The nanobody in this run covers a patch of the Holliday junction resolvase RuvX, from Cyanobacteriota, where a helix lies against a β-sheet, exposing aromatic and aliphatic side chains among polar ones. All structures and outcomes here come from prediction rather than measurement, and real binding may differ.

Target: MTVNKSFIIGFDPGRDKCGLAVMDTNGHLYYHQVHITFSIISMIQELLDQFRFTLMVMGNQTTSHYWQQRLRTELSQLPPIVLVDERFTTLAARDRYWQMYPPKNWERLIPAGLRLIPRPVDDIAAIILIERYLADLPMKRI

Starting nanobody: QVQLQESGGGLVQPGGSLRLSCAASGTSSISNFTGWYRQAPGKERELVASILGEEVIRYAESVEGRFTISRDNVKNTLYLQMNSLKPEDTAMYYCRDPVQQSWGQGTQVTVSS

Backbone model:
Amino acid sequence: MTVNKSFIIGFDPGRDKCGLAVMDTNGHLYYHQVHITFSIISMIQELLDQFRFTLMVMGNQTTSHYWQQRLRTELSQLPPIVLVDERFTTLAARDRYWQMYPPKNWERLIPAGLRLIPRPVDDIAAIILIERYLADLPMKRI
Amino acid sequence: QVQLQESGGGLVQPGGSLRLSCAASGTSSISNFTGWYRQAPGKERELVASILGEEVIRYAESVEGRFTISRDNVKNTLYLQMNSLKPEDTAMYYCRDPVQQSWGQGTQVTVSS
Repeated sequence: MTVNKSFIIGFDPGRDKCGLAVMDTNGHLYYHQVHITFSIISMIQELLDQFRFTLMVMGNQTTSHYWQQRLRTELSQLPPIVLVDERFTTLAARDRYWQMYPPKNWERLIPAGLRLIPRPVDDIAAIILIERYLADLPMKRI
Repeated sequence: QVQLQESGGGLVQPGGSLRLSCAASGTSSISNFTGWYRQAPGKERELVASILGEEVIRYAESVEGRFTISRDNVKNTLYLQMNSLKPEDTAMYYCRDPVQQSWGQGTQVTVSS
């Protein structure tokens, strides 16, 4: 059962926590997880060693140069990195959380903007980065 | 932290089958990126199979078609079904959860006539 499929990895770096997501070019989500920043390089390397990635998508923040250099220096088999606009990705990720995990019972009584999200959403931010990349592609894969 | 415990190893004849299990202890779950590794005496530890999410699976070429990795999220258990076992499959088998950066203690598989 060998999977001969190529993937896109989304990376939302942070000081303490990072987000990773894995999708295909059709927008199908295969994996998303929040990781401790300390271990993120080893985690990415394990993914790169075991699966085929054609692209990494990151946000275009001020820290993106630091992370690109660190990734290129410390990883082997790193795919090309594409930067995308990450403005408001945290707000979008919080809204997306409730779409992915619809509120239940008492949570429905709280207005959407006031609901507390029970965990970090850096992985969902990574999903949104990939989706922004895919939305920018030419309309030739319809 | 997550402690992983492998089981299901043993002595088996060539052509036989074994099913390995890996369970996480405590309240932690096995993550959505986990795998099986093996180490034969005098060799480096090598990947046998890994699963990413629900459906993305990689096998080592030497075991493809004979071994099947699976995860039961209800039982919080990772499995390796090993069929058509060969003497060269003899090794200590480990499960690994890269997300938790954890290893199990290993279970011995010995294939001999």

Numbering runs sequentially along each chain, not by an antibody scheme. The target's helix presents Ser42, Met43, Glu46, Leu47 and Gln50, with Phe51 just beyond, and its strands supply Phe7, Val22, Tyr30, Tyr31, Gln33 and His35. Each trial is compared with the reference, the best design so far.

The first edit is I57T, in the binder's CDR2, where isoleucine only grazes the target's Phe51. Predicted binding is stronger, and the edit is kept. Threonine brushes Phe51 and Thr2, so contacts explain little; a smaller, more polar residue may suit this peripheral spot.

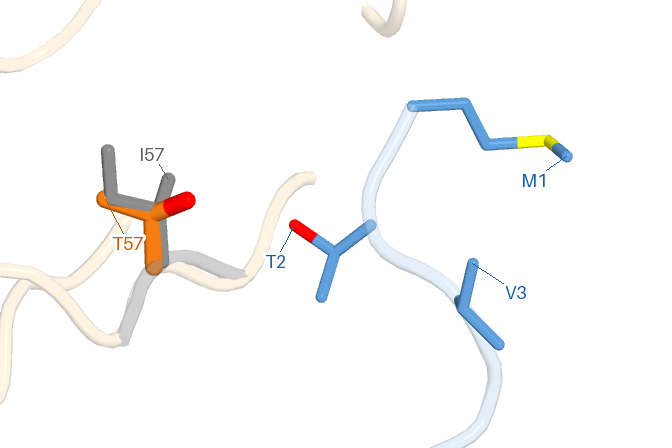
I57T near the target's Met1, Thr2 and Val3, with the old side chain gray, the new one orange and target residues blue. Here and below, any dashes link polar atoms that lie close in one sampled model; the text follows the consensus of the predictions, so the two can differ.

E55D shortens a CDR2 glutamate that rests against the target's Tyr30. Computed binding drops sharply, and the nanobody cannot be placed reliably. The charge is unchanged, so reach probably matters.

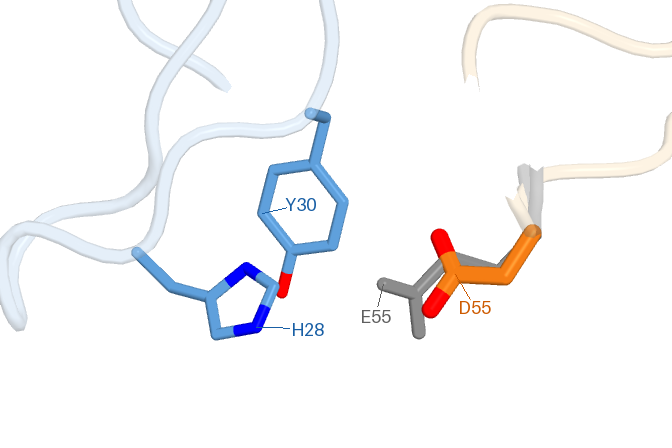
E55D laid onto the earlier pose, beside the target's His28 and Tyr30.

L52I alters the CDR2 leucine nestled among the target's Val22, Tyr31, Leu47 and Phe51. This is predicted to be very damaging, with no dependable pose. Isoleucine is equally large but branches nearer the backbone, which may not fit this hydrophobic hollow.

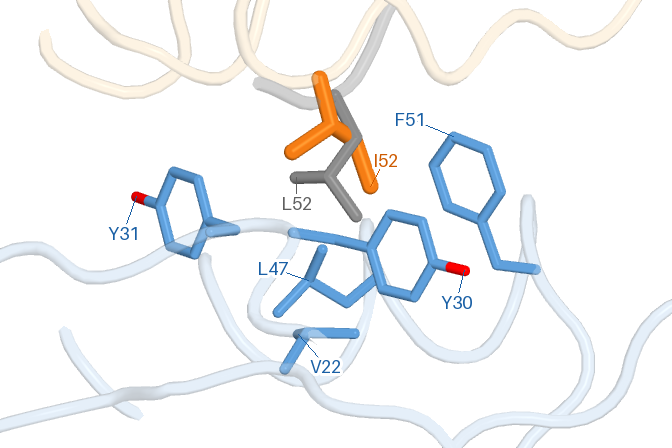
L52I laid onto the earlier pose, among the target's Val22, Tyr30, Tyr31, Leu47 and Phe51.

In CDR3, R96K replaces the arginine that forms a salt bridge with the target's Glu46. Predicted binding is much weaker. Lysine still makes the bridge, though the binder's Gln101 loses touch with the target's Ser39. Charge alone seems insufficient, and arginine's broad guanidinium group may hold a better geometry.

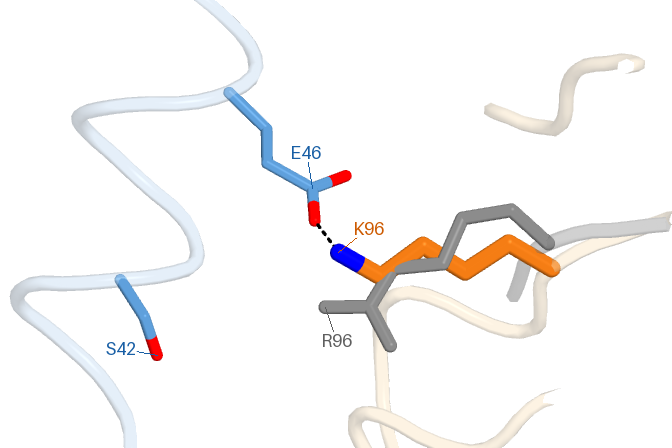
R96K with the target's Ser42 and Glu46.

T57L puts leucine where the binder's threonine skims the target's Thr2 and Phe51. The edit is expected to hurt badly, and the binding mode becomes uncertain. Such light contacts don't account for that, but losing a β-branched residue, which favors an extended backbone, might unsettle CDR2.

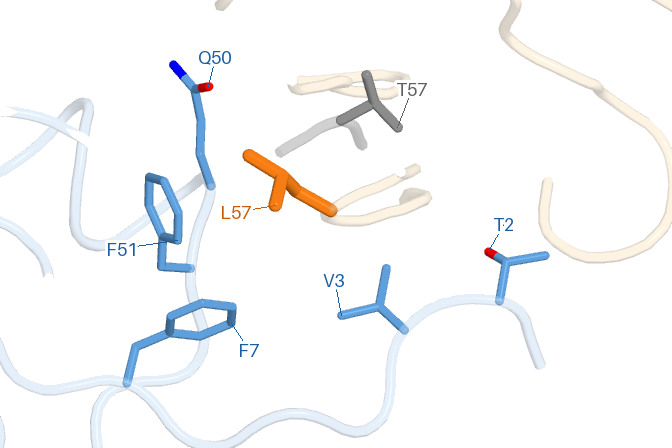
T57L with the target's Thr2, Val3, Phe7, Gln50 and Phe51.

L52V tries a smaller residue for the binder leucine that meets the target's Val22, Tyr31, Leu47 and Phe51. Computed binding goes far down, without a trustworthy pose. Valine shares isoleucine's early branch, so both results suggest that the hollow needs leucine's shape.

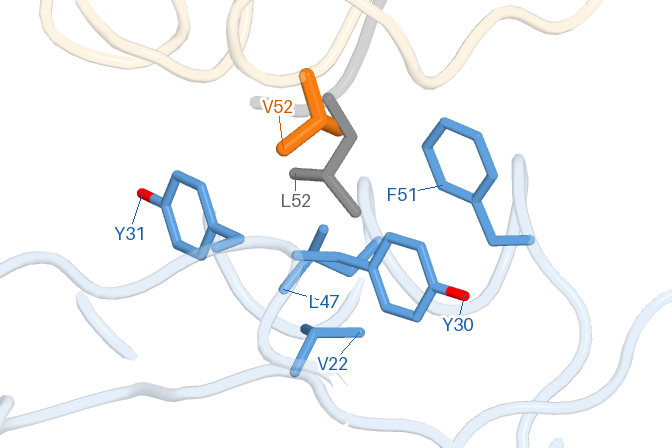
L52V laid onto the earlier pose, among the target's Val22, Tyr30, Tyr31, Leu47 and Phe51.

R58N changes a CDR2 arginine that hydrogen-bonds to the backbone of the target's Asp49 and Gln50 and leans on Gln50 and Phe51. It is predicted to be advantageous and joins I57T in the reference. Asparagine keeps the Gln50 backbone bond and the Phe51 contact while giving up Asp49. A short amide may cap the helix end with less flexibility to lose.

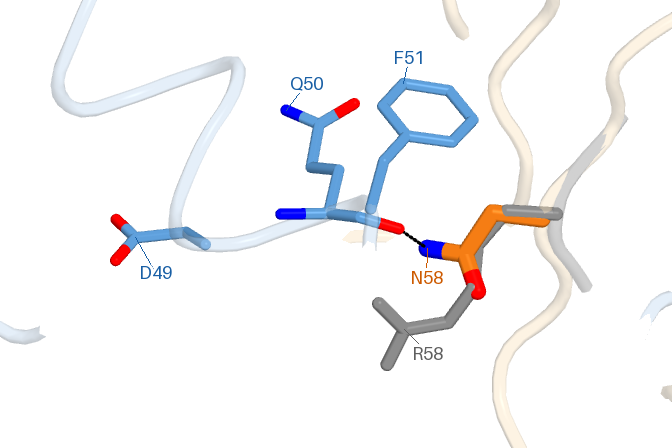
R58N with the target's Asp49, Gln50 and Phe51.

F33W enlarges the CDR1 phenylalanine at the center of the site, which touches the target's Tyr31, Met43, Glu46, Leu47, Gln50 and Phe51. The swap is predicted to be tolerated, with no clear gain, so phenylalanine stays. Tryptophan adds a hydrogen bond to Gln50 but leaves Phe51, and the binder's Gln101 loses its contacts with Ser39 and Ser42. These changes plausibly cancel.

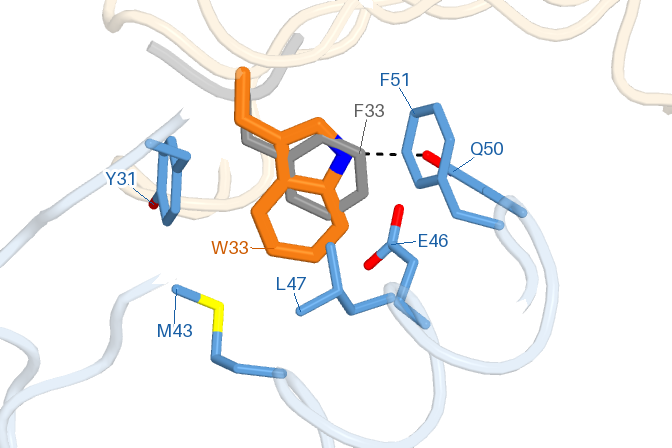
F33W among the target's Tyr31, Met43, Glu46, Leu47, Gln50 and Phe51.

P98V replaces a CDR3 proline lying against the target's Glu46. Computed binding goes up, and the edit is carried forward. Valine retains Glu46 and also reaches Met43. That hydrophobic contact, or a freer backbone, apparently outweighs the links lost from the binder's Tyr37 to Gln50, Val99 to Met43 and Gln101 to Ser39.

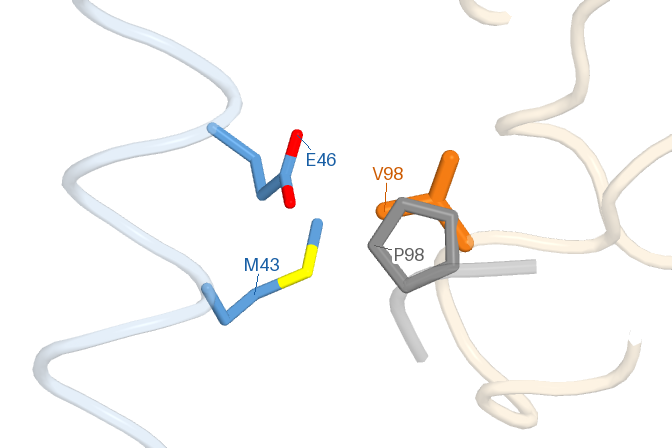
P98V with the target's Met43 and Glu46.

T57V swaps the hydroxyl for a methyl on the binder threonine that grazes the target's Phe51. Predicted binding is essentially unchanged, and the reference keeps threonine. Valine touches the target's Met1 instead. Threonine's earlier advantage over isoleucine therefore looks more a matter of size than of polarity.

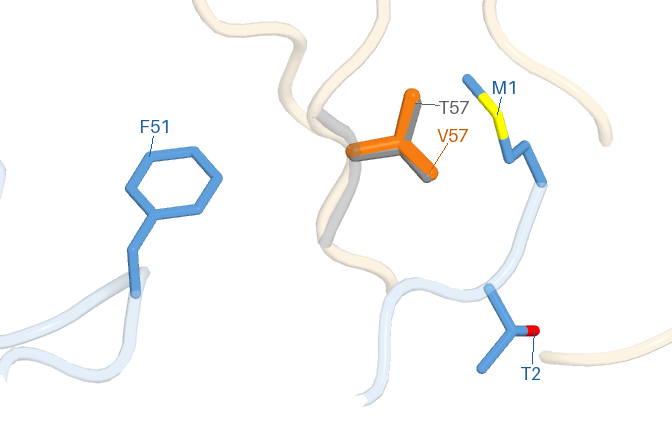
T57V near the target's Met1, Thr2 and Phe51.

F33L removes the binder ring that spans from the target's Tyr31 to its helix and Phe51. Predicted binding is far weaker. Leucine holds Met43, Leu47 and Phe51 but misses Tyr31, Glu46 and Gln50, suggesting that it takes a broad aromatic face to cover this area.

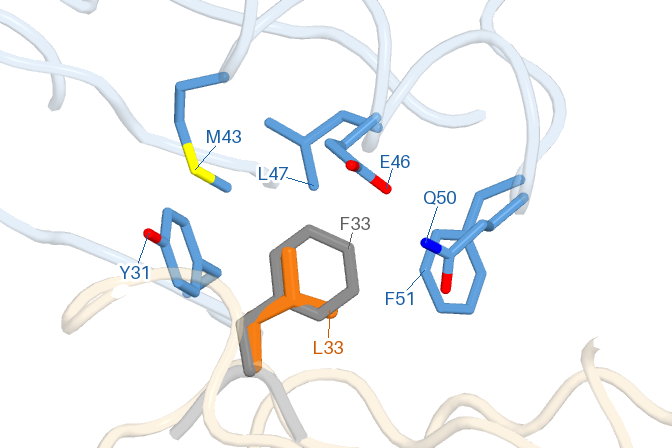
F33L among the target's Tyr31, Met43, Glu46, Leu47, Gln50 and Phe51.

V99S puts a small polar residue in place of the CDR3 valine resting on the target's Gln33 and His35. This is expected to hurt. Serine finds a hydrogen bond to Tyr31 but abandons both original partners, and the new bond seems not to repay the lost packing.

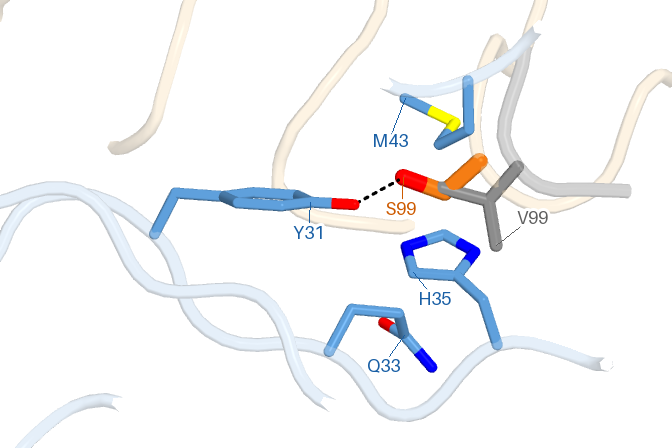
V99S with the target's Tyr31, Gln33, His35 and Met43.

S50T adds a methyl to the CDR2 serine that hydrogen-bonds to the target's Gln50. Computed binding goes down. Threonine keeps the bond and presses against Gln50, while the binder's Leu47 loses contact with that residue and Asn58 loses its bond to the backbone there. The methyl probably crowds this cluster.

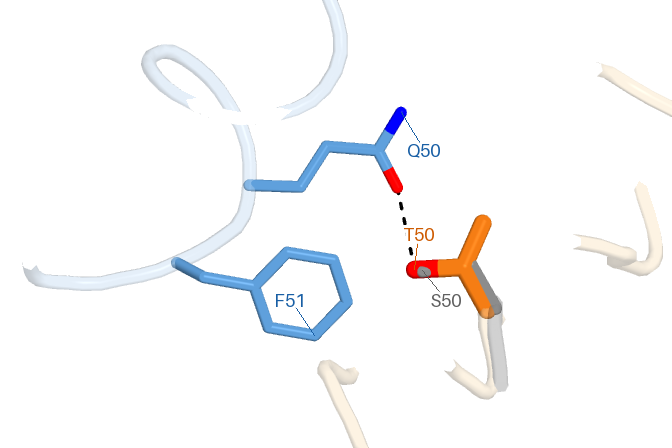
S50T with the target's Gln50 and Phe51.

T57L comes up again, now with R58N and P98V present and the binder's threonine just brushing the target's Phe51. Once more it is predicted to be severely damaging. Leucine settles against Phe51, but the nanobody shifts: its Asn32 leaves Tyr31, and its Phe33 leaves Met43 and Glu46. New contacts from the binder's Tyr37 to Glu46, Leu52 to Tyr30 and Gln101 to Ser39 apparently cannot compensate for disturbing the center.

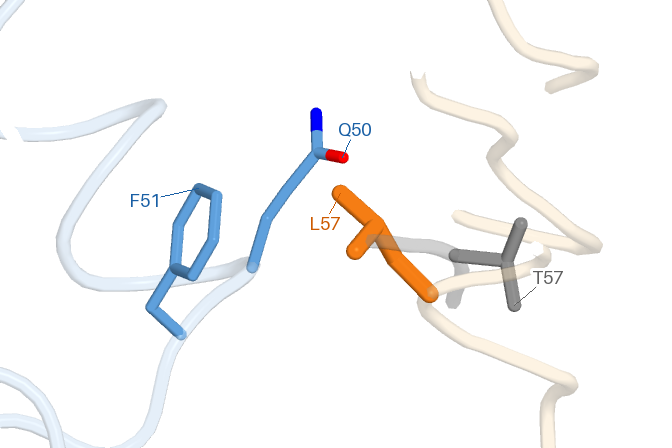
T57L with the target's Gln50 and Phe51.

R96A strips away the binder's salt bridge to the target's Glu46. Predicted binding is much weaker, and no convincing arrangement emerges. Together with the lysine result, this points to a need for arginine itself.

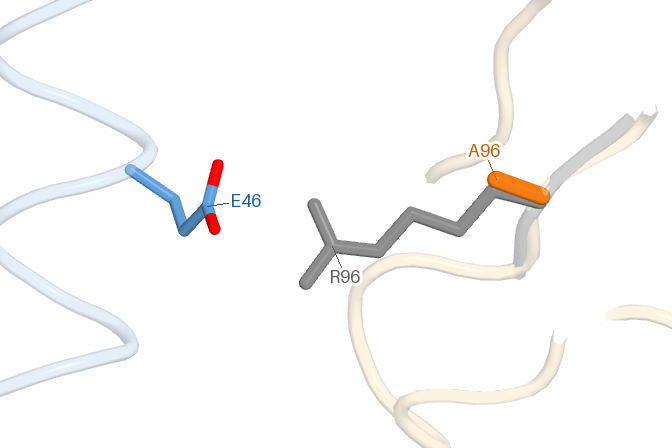
R96A laid onto the earlier pose, beside the target's Glu46.

F33V shrinks the binder's central phenylalanine, the partner of the target's Tyr31, helix face and Phe51. Computed binding falls steeply. Valine reaches only Tyr31 and Leu47. Binder contacts rearrange around it: Leu52 trades the target's Leu47 for Tyr30, Leu47 leaves Gln50, Asn58 leaves Phe51, Val99 meets Tyr31, and Glu55 gains a salt bridge to Lys5. An underfilled center is the likely cause.

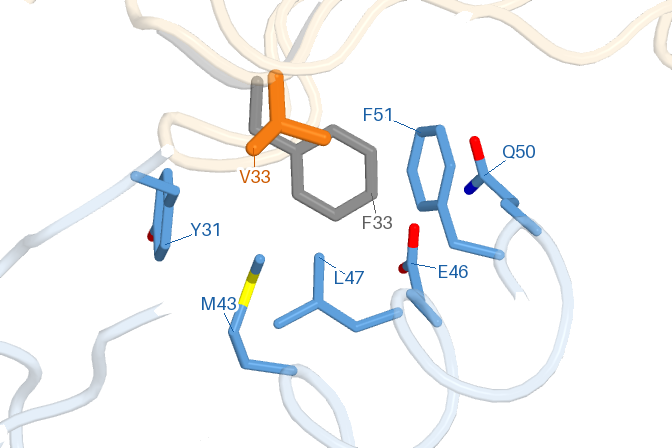
F33V among the target's Tyr31, Met43, Glu46, Leu47, Gln50 and Phe51.

V98R introduces a long, charged side chain where the binder's valine sits against the target's Met43 and Glu46. It is expected to hurt greatly, and the pose is left in doubt. Although the acidic Glu46 is close, the binder's Arg96 already pairs with it, and another arginine may be too bulky and polar beside Met43.

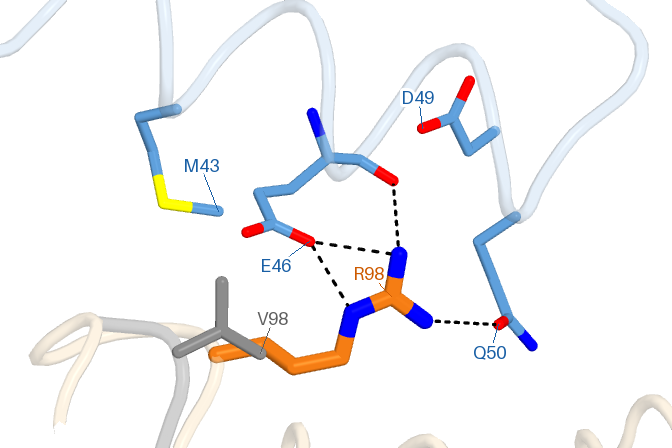
V98R with the target's Met43, Glu46, Asp49 and Gln50.

The best design overall is I57T+R58N+P98V, with a confidently modelled interface and predicted binding far stronger than at the start.

Final nanobody: QVQLQESGGGLVQPGGSLRLSCAASGTSSISNFTGWYRQAPGKERELVASILGEEVTNYAESVEGRFTISRDNVKNTLYLQMNSLKPEDTAMYYCRDVVQQSWGQGTQVTVSS

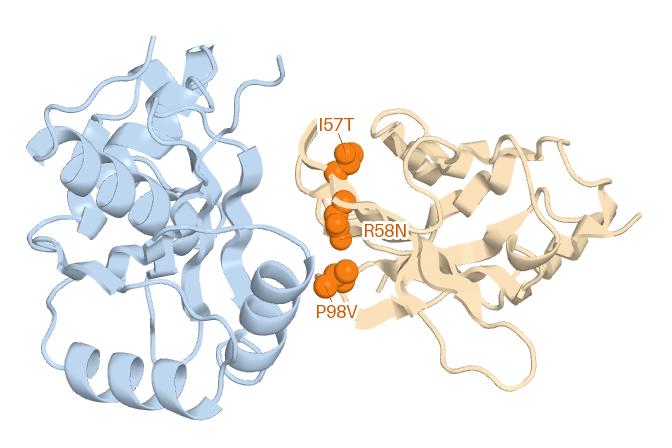
The final complex, with the target pale blue, the binder pale orange and side chains that differ from the start as orange spheres.

For this target, the predictions favor a closely fitted hydrophobic core: an aromatic ring at binder position 33, bridging the target's Tyr31 and helix, and leucine at 52, in the hollow formed by Val22, Tyr31, Leu47 and Phe51. In CDR3 they favor arginine at 96 for the target's Glu46, and compact nonpolar valines at 98, against Met43, and at 99, against Gln33 and His35. In CDR2 they prefer serine at 50 and asparagine at 58 around the target's Gln50, a full-length glutamate at 55 beside His28 and Tyr30, and a small β-branched residue at 57. They argue against aliphatic residues at 33, β-branching at 50 or 52, aspartate at 55, leucine at 57, lysine or alanine at 96, arginine at 98 and serine at 99. On this surface, keeping a residue's charge or hydrophobicity is often not enough unless the shape fits too.